Designing a minibinder for a ribonuclease HI family protein

The target is a ribonuclease HI family protein from the Patescibacteria group.

Target sequence: MMQSMINLQATDQVKIFSDGGARGNPGPAATGYVVIVGEEVVWEDKNYLGETTNNVAEYEAIKQALSKIASLPLLPKSIDCFLDSELVVKQLKGEYKIKQAHLALHATQVYQLIKQMKERGCAQISFNYVPRTQNKAADALVNQALDAQAKL

Starting binder: SPKEEVEEIAGDEYDKLAERLKEEFPSDEKDINELLKDFKKDLKDAIEELIEDNANDPEKLIKKARQVLSFLRKQYIRQAEINHEKRVAKANQ

In silico complex, binder last:
């Protein structure tokens, strides 16, 4: 049986590192993310997406990570999210307008999750840019998902 | 037709934004006019993308249009709030 249970407390300092990428733009794409409490990785996952773009994959990765936290019976009061896409971070922070319809749909889904999580006590969710060298764990998961699909 | 319905939704969103900004920021007429001009362009671009991507599923097209075009309106409300706050801050110098 795969490990499918994590337990968070309201006072936990939760960080998410997420990454999404495609080989080609568009091309075969995947997501990867890690959930960290304190200094410990408590959850990680990766998913193949099929053919899509780098930006769609980035949005899907953070949506999957937040969805995982939202599926838990108890939510932390705050989550700090880290992405290596400056564009997506600025779009999610409202600093850049999203003009493409398909990206607006993805952003809407992320904001709906945030709203639901706020109603359940997760009042503070931040989005922060990090360089790719500080996002290696999530990047490795993306590559693992892409490599696994390429062998099929 | 689904295309006509999406264009009607876009028109409704334009009117909602215009009404909201004129009510909330009545002293910001120049900014409102520029925001509405940009919003109209963004609505047209989004409609073209939605129709192209969803030509074979009218129910999905209409549902996505309501979500996307409302999202664009909310972005412009936020921008108008930011612009107004900057003007108030300058006036208080």
């Amino acid at each position: 049986m795969m490990q499918s249970m994590i337990n968070l407390q309201a006072t936990d300092q939760v960080k998410i590192f997420s990454d999404g990428g495609a080989r080609g733009n568009p091309g075969p794409a995947a997501t990867g993310y890690v959930v960290i409490v304190g200094e410990e990785v408590v959850w990680e996952d990766k998913n193949y997406l099929g053919e899509t773009t780098n930006n769609v994959a980035e949005y899907e990765a953070i949506k999957q990570a937040l969805s995982k936290i939202a599926s838990l019976p108890l939510l932390p009061k705050s989550i700090d999210c880290f992405l290596d896409s400056e564009l997506v971070v600025k779009q999610l922070k409202g600093e850049y307008k999203i003009k493409q319809a398909h990206l607006a749909l993805h952003a809407t889904q992320v904001y709906q999750l945030i709203k639901q999580m706020k109603e359940r006590g997760c009042a503070q969710i931040s989005f922060n840019y990090v360089p790719r060298t500080q996002n290696k764990a999530a990047d490795a998961l993306v590559n693992q998902a892409l490599d696994a699909q390429a062998k099929l | 037709s689904p295309k006509e319905e999406v264009e009607e939704i876009a028109g409704d969103e334009y009117d909602k934004l215009a009404e909201r900004l004129k009510e909330e920021f009545p002293s910001d007429e120049k900014d409102i006019n520029e925001l509405l001009k940009d919003f109209k362009k963004d609505l047209k671009d989004a409609i073209e993308e939605l129709i192209e991507d969803n030509a074979n599923d009218p129910e999905k097209l209409i549902k996505k249009a309501r979500q996307v075009l409302s999202f664009l309106r909310k972005q412009y409300i936020r921008q108008a709030e930011i612009n107004h706050e900057k003007r108030v801050a300058k006036a208080n110098q």

Every structure and binding effect here is computed, not measured.

Trial 1. Consider p.Phe71Tyr/p.Gln79Arg in the starting binder, our first reference. In helix 3, Phe71 rests against target Ile98, Ala104, Ala107 and Tyr111, while Gln79 hydrogen-bonds to target Lys97. Does the pair raise, lower or preserve binding? Prediction: Lowers it sharply, leaving no reliable binding mode. A hydroxyl may be costly to bury in that nonpolar patch, and arginine may repel the lysine.

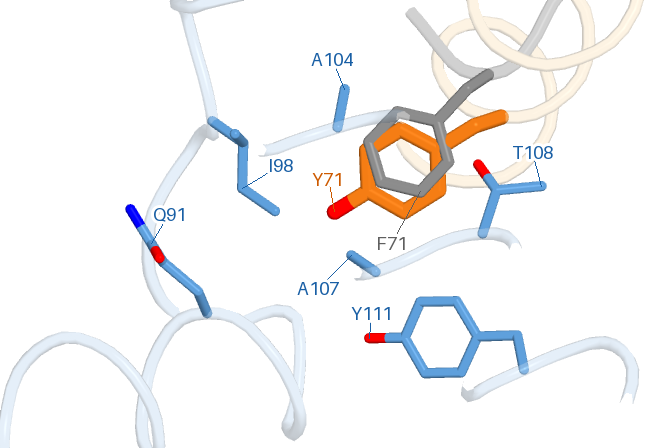
Binder p.Phe71Tyr (old side chain gray, new orange) with target Gln91, Ile98, Ala104, Ala107, Thr108 and Tyr111 (blue). In every panel, a dashed line is a polar contact in that particular model; the text goes by what most predictions agree on, which may be fewer bonds.

Trial 2. Does p.Glu49Val/p.Gln75Asn make a better or worse binder? Glu49, in helix 2, hydrogen-bonds to the target backbone at Ala101 and His102, and to the histidine side chain. Gln75, in helix 3, touches target Lys97 and Ile98, hydrogen-bonding to the latter's backbone. Prediction: Much worse, with no dependable placement. Valine's side chain cannot hydrogen-bond, and asparagine may fall short.

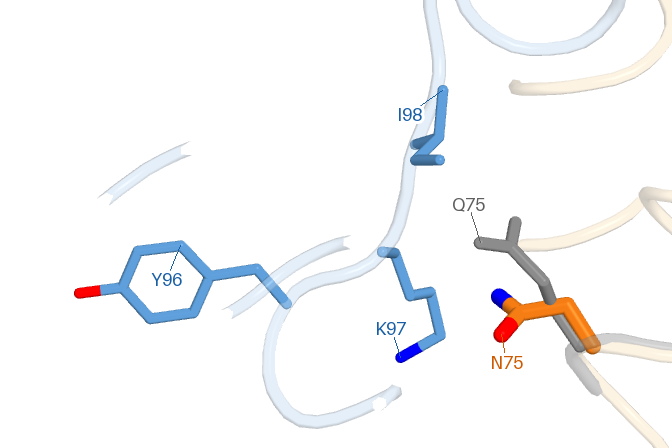
Binder p.Gln75Asn, overlaid on the reference pose, with target Tyr96, Lys97 and Ile98.

Trial 3. Is the p.Glu23Lys variant a poorer binder than the reference? Glu23, in helix 1, makes no lasting target contact. Prediction: Yes, poorer. Lysine makes none either, so contacts do not explain the cost of this charge reversal.

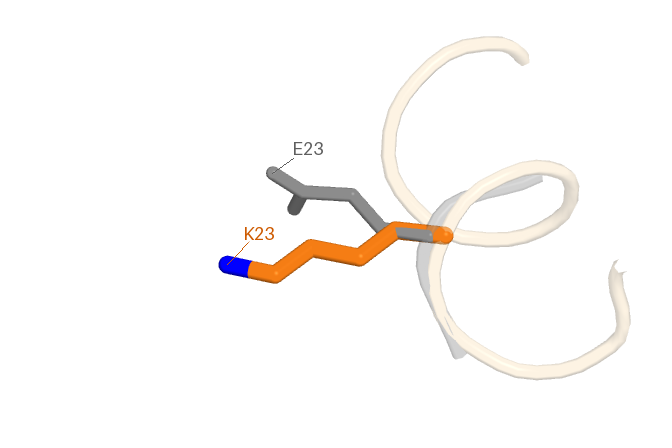
Binder p.Glu23Lys, with no target residue near enough to draw.

Trial 4. Consider p.Leu50Pro/p.Lys64Tyr. Binder Leu50, in helix 2, meets target Ala101, and Lys64, in helix 3, meets target Leu105. Does binding rise, fall or hold? Prediction: It falls steeply, and the complex becomes uncertain. Proline probably disrupts helix 2, though the bulky tyrosine may contribute.

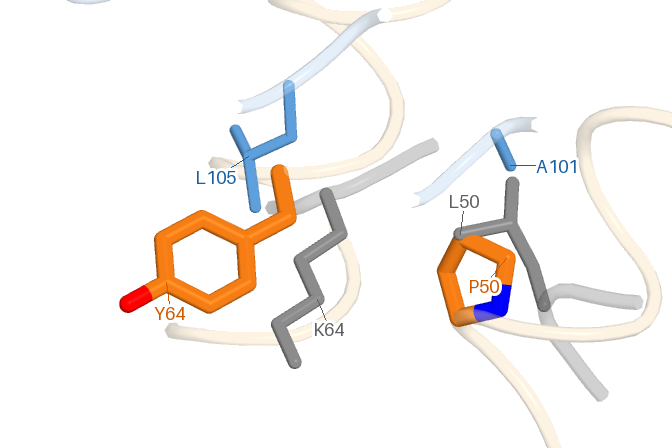
Binder p.Leu50Pro/p.Lys64Tyr with target Ala101 and Leu105.

Trial 5. Would you judge p.Glu49Ala/p.Leu50Ala a better or worse binder? Both original residues touch target Ala101, and Glu49 also supplies hydrogen bonds. Prediction: Far worse, without a credible docking position. Alanine suits helices, so lost side-chain interactions are a likelier cause than a broken helix.

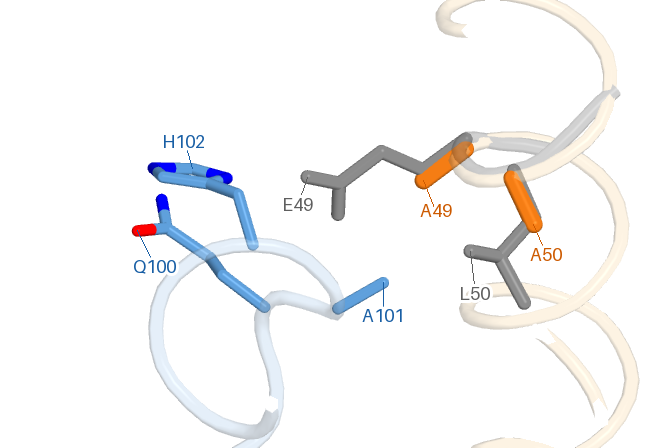
Binder p.Glu49Ala/p.Leu50Ala, overlaid on the reference pose, with target Gln100, Ala101 and His102.

Trial 6. Does p.Leu50Gln/p.Leu72Ile bind more poorly than the reference? Leu50 contacts target Ala101, and Leu72, in helix 3, just grazes target Ile98. Prediction: Yes, much more poorly, with its placement unresolved. Polar glutamine may weaken a nonpolar contact, and isoleucine's branch near the backbone may disturb packing.

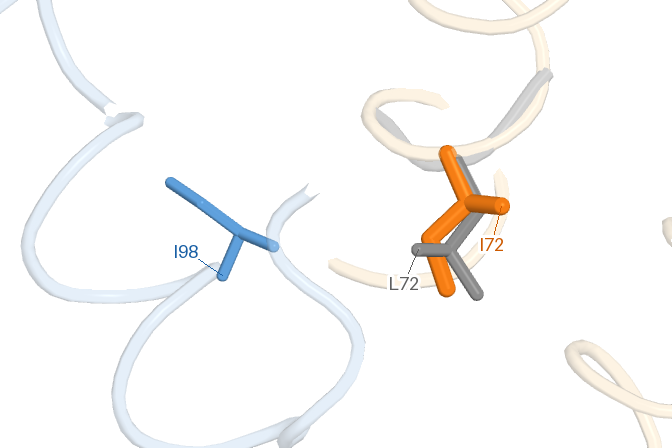
Binder p.Leu72Ile, overlaid on the reference pose, with target Ile98.

Trial 7. Consider p.Ala46Ser/p.Gln67Asn. Binder Ala46, in helix 2, brushes target Ala101, while Gln67, in helix 3, leans on target Leu105. Is binding raised, lowered or preserved? Prediction: Greatly lowered, with no trustworthy complex. Both replacements favor helices less, and asparagine may not reach the leucine.

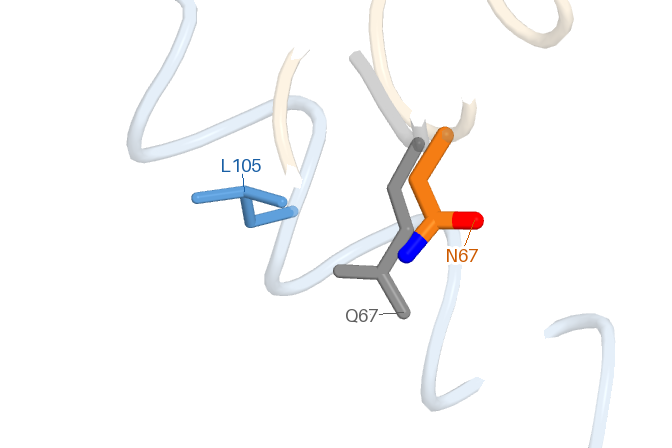
Binder p.Gln67Asn with target Leu105.

Trial 8. Does p.Pro26Ala/p.Ile32Val give a better or worse binder? Neither Pro26, in a loop, nor Ile32, in helix 2, consistently touches the target. Prediction: Better, and this becomes the reference. The new residues also stay off the interface, so contacts do not explain the gain.

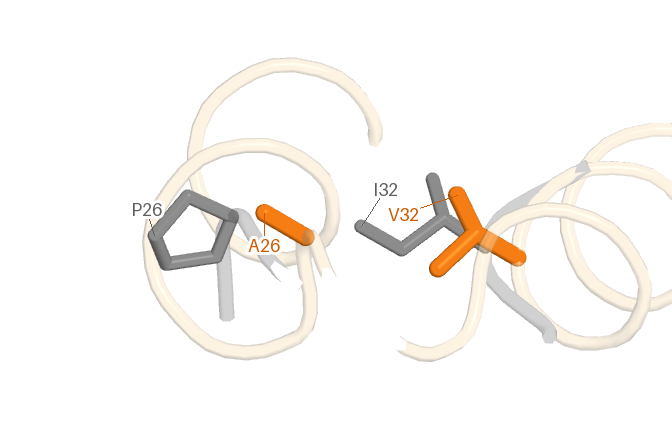
Binder p.Pro26Ala/p.Ile32Val, with no target residue near enough to draw.

Trial 9. Is p.Val68Trp/p.Tyr76Asp a poorer binder than the reference? In helix 3, Val68 nestles against target Ala101, Ala104 and Leu105, and Tyr76 lies against target Lys97. Prediction: Yes, far poorer, with no convincing fit. Tryptophan is probably too large, and aspartate, although opposite in charge to lysine, gives up the ring's packing surface.

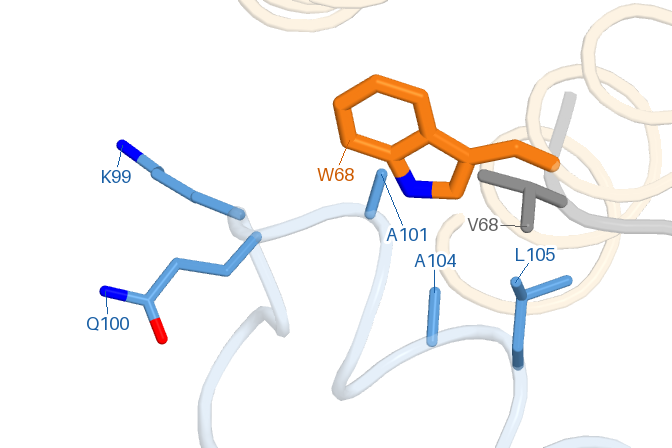
Binder p.Val68Trp with target Lys99, Gln100, Ala101, Ala104 and Leu105.

Trial 10. Consider p.Glu49Lys/p.Gln67Leu. Binder Glu49 hydrogen-bonds to target Ala101 and His102, and Gln67 touches target Leu105. Does binding rise, fall or hold? Prediction: It falls sharply, and no reliable arrangement emerges. Target Ala101 and His102 begin a helix, where exposed backbone NH groups should welcome a carboxylate and disfavor lysine.

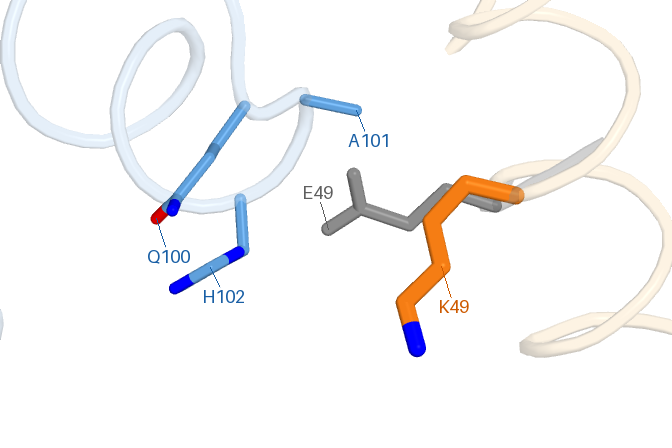
Binder p.Glu49Lys with target Gln100, Ala101 and His102.

Trial 11. Would you expect a better or worse binder from p.Glu49Asp/p.Gln67Ile, which replaces the same partners of target Ala101, His102 and Leu105? Prediction: Much worse. Ile67 contacts target Leu105 and Thr108, but Asp49 only skims target Ala101, without the hydrogen bonds. Charge alone seems insufficient when the side chain is one carbon shorter.

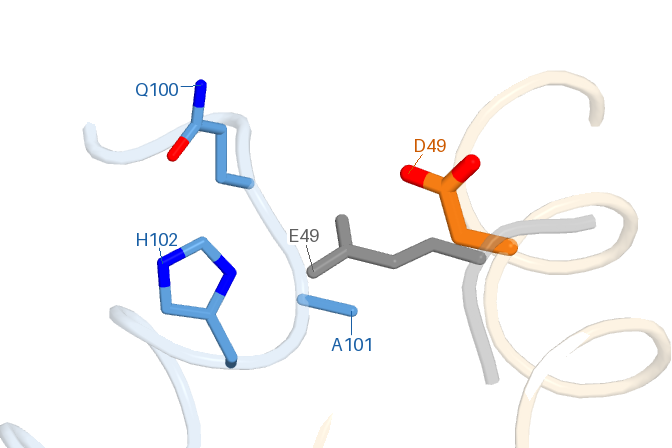
Binder p.Glu49Asp with target Gln100, Ala101 and His102.

Trial 12. Is p.Glu49Phe/p.Tyr76Leu a weaker binder than the reference? Glu49 caps the target helix at Ala101 and His102, and Tyr76 flanks target Lys97. Prediction: Yes, far weaker, with its position uncertain. Phenylalanine cannot supply that cap, and leucine may cover the lysine less well.

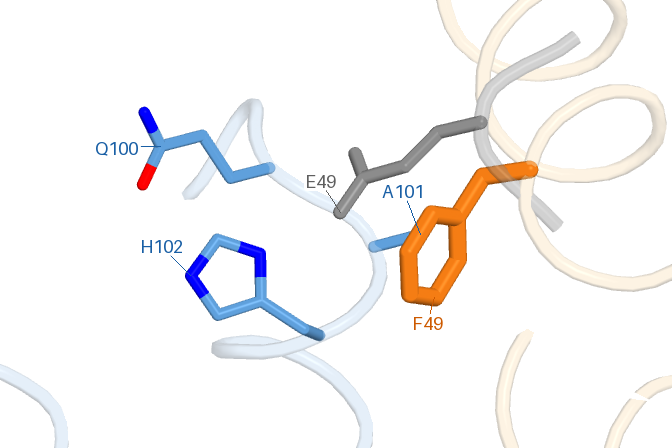
Binder p.Glu49Phe with target Gln100, Ala101 and His102.

Trial 13. Consider p.Leu72Phe, where the binder's leucine only grazes target Ile98. Does it raise, lower or preserve binding? Prediction: Raises it, giving a new reference. Phe72 reaches target Lys99 and Ala104. The ring probably fills spare room, outweighing the loss of binder Asp42's contact with target Lys99 and binder Gln79's hydrogen bond to target Lys97.

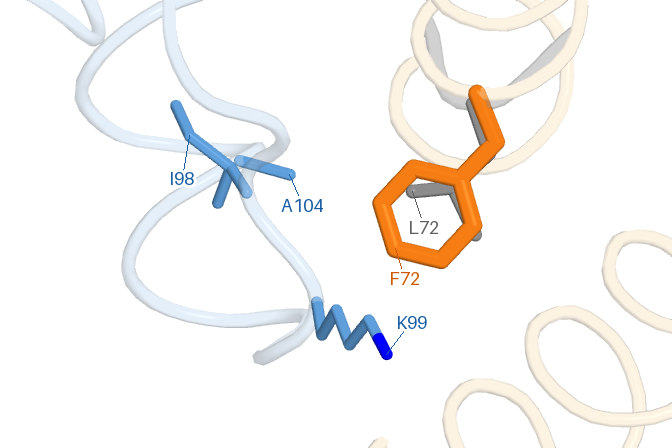
Binder p.Leu72Phe with target Ile98, Lys99 and Ala104.

Trial 14. Does p.Val68Ile make this binder better or worse? Val68 sits against target Ala101, Ala104 and Leu105. Prediction: Much worse. Ile68 keeps those partners, but binder Gln67 loses touch with target Leu105. Even one extra carbon may crowd this site, consistent with the tryptophan trial.

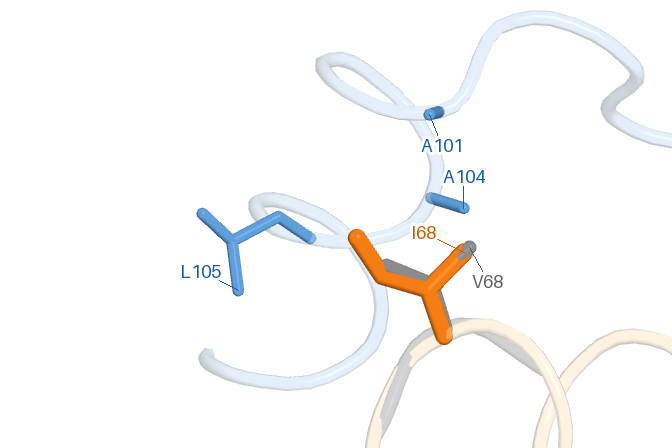
Binder p.Val68Ile with target Ala101, Ala104 and Leu105.

Trial 15. Is p.Gln67Ile/p.Lys90Ala a poorer binder than the reference? Gln67 meets target Leu105, while Lys90, farther along helix 3, has no regular target partner. Prediction: No, a better one, and it becomes the reference. Ile67 spans target Leu105 and Thr108, Ala90 stays off the interface, and the interactions lost in trial 13 return. Added nonpolar packing plausibly helps, though neither replacement is tested alone. This also points to Asp49 as the likely problem in trial 11.

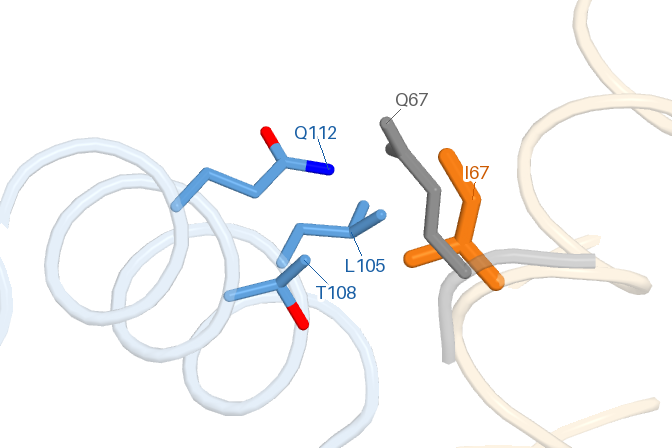
Binder p.Gln67Ile with target Leu105, Thr108 and Gln112.

Trial 16. Consider p.Phe72Leu/p.Gln75Ala. Binder Phe72 now contacts target Ile98, Lys99 and Ala104, while Gln75 hydrogen-bonds to the target backbone at Ile98. Does binding rise, fall or hold? Prediction: It falls steeply, with no dependable complex, so the reference stands. Earlier designs dock with Leu72, suggesting that losing the glutamine adds to the cost of losing the ring.

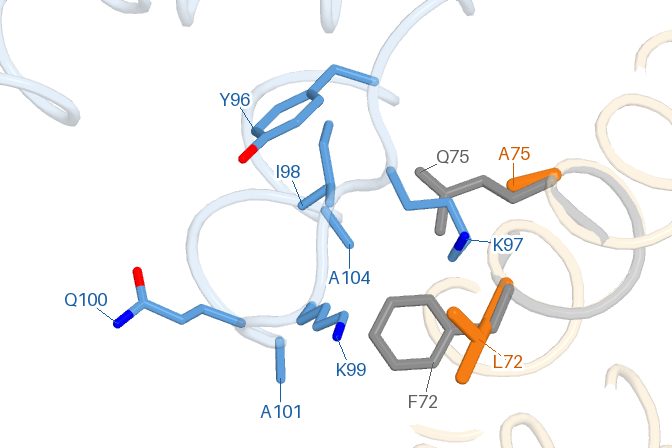
Binder p.Phe72Leu/p.Gln75Ala, overlaid on the reference pose, with target Tyr96 through Ala101 and Ala104.

The best design overall, from trial 15, carries p.Pro26Ala/p.Ile32Val/p.Gln67Ile/p.Leu72Phe/p.Lys90Ala. Its interface is confidently modelled, and it is predicted to bind far better than the starting binder.

Final sequence: SPKEEVEEIAGDEYDKLAERLKEEFASDEKDVNELLKDFKKDLKDAIEELIEDNANDPEKLIKKARIVLSFFRKQYIRQAEINHEKRVAAANQ

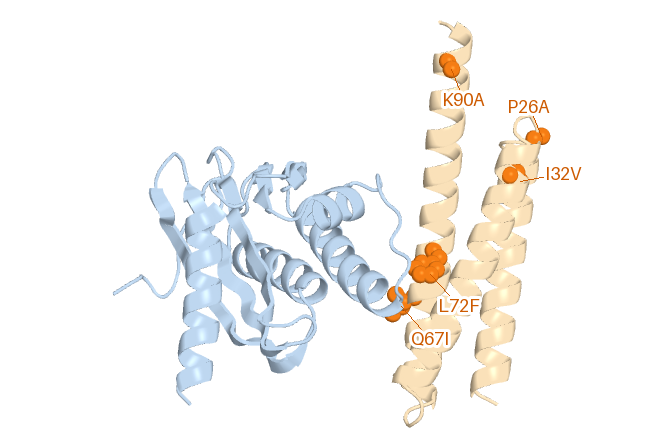
The final complex, with the target pale blue, the binder pale orange and side chains that differ from the start as orange spheres.

What, then, does this target want? The predictions favor a nonpolar face on binder helix 3, covering target Ile98 and the helix from Ala101 to Tyr111. That face has phenylalanines at 71 and 72, a compact valine at 68 and, probably, isoleucine at 67. They also favor polar side chains long enough to reach the target backbone: binder Glu49 for target Ala101 and His102, and binder Gln75 for target Ile98. Binder Asp42, Leu50, Lys64, Tyr76 and Gln79 complete the interface.

The predictions argue against extra bulk at binder position 68. With less certainty, because those replacements come in pairs, they also disfavor shortening Glu49 or removing its carboxylate, shortening Gln75, adding a hydroxyl to Phe71, removing the ring of Tyr76, and exchanging Leu50 for a small, polar or helix-breaking residue.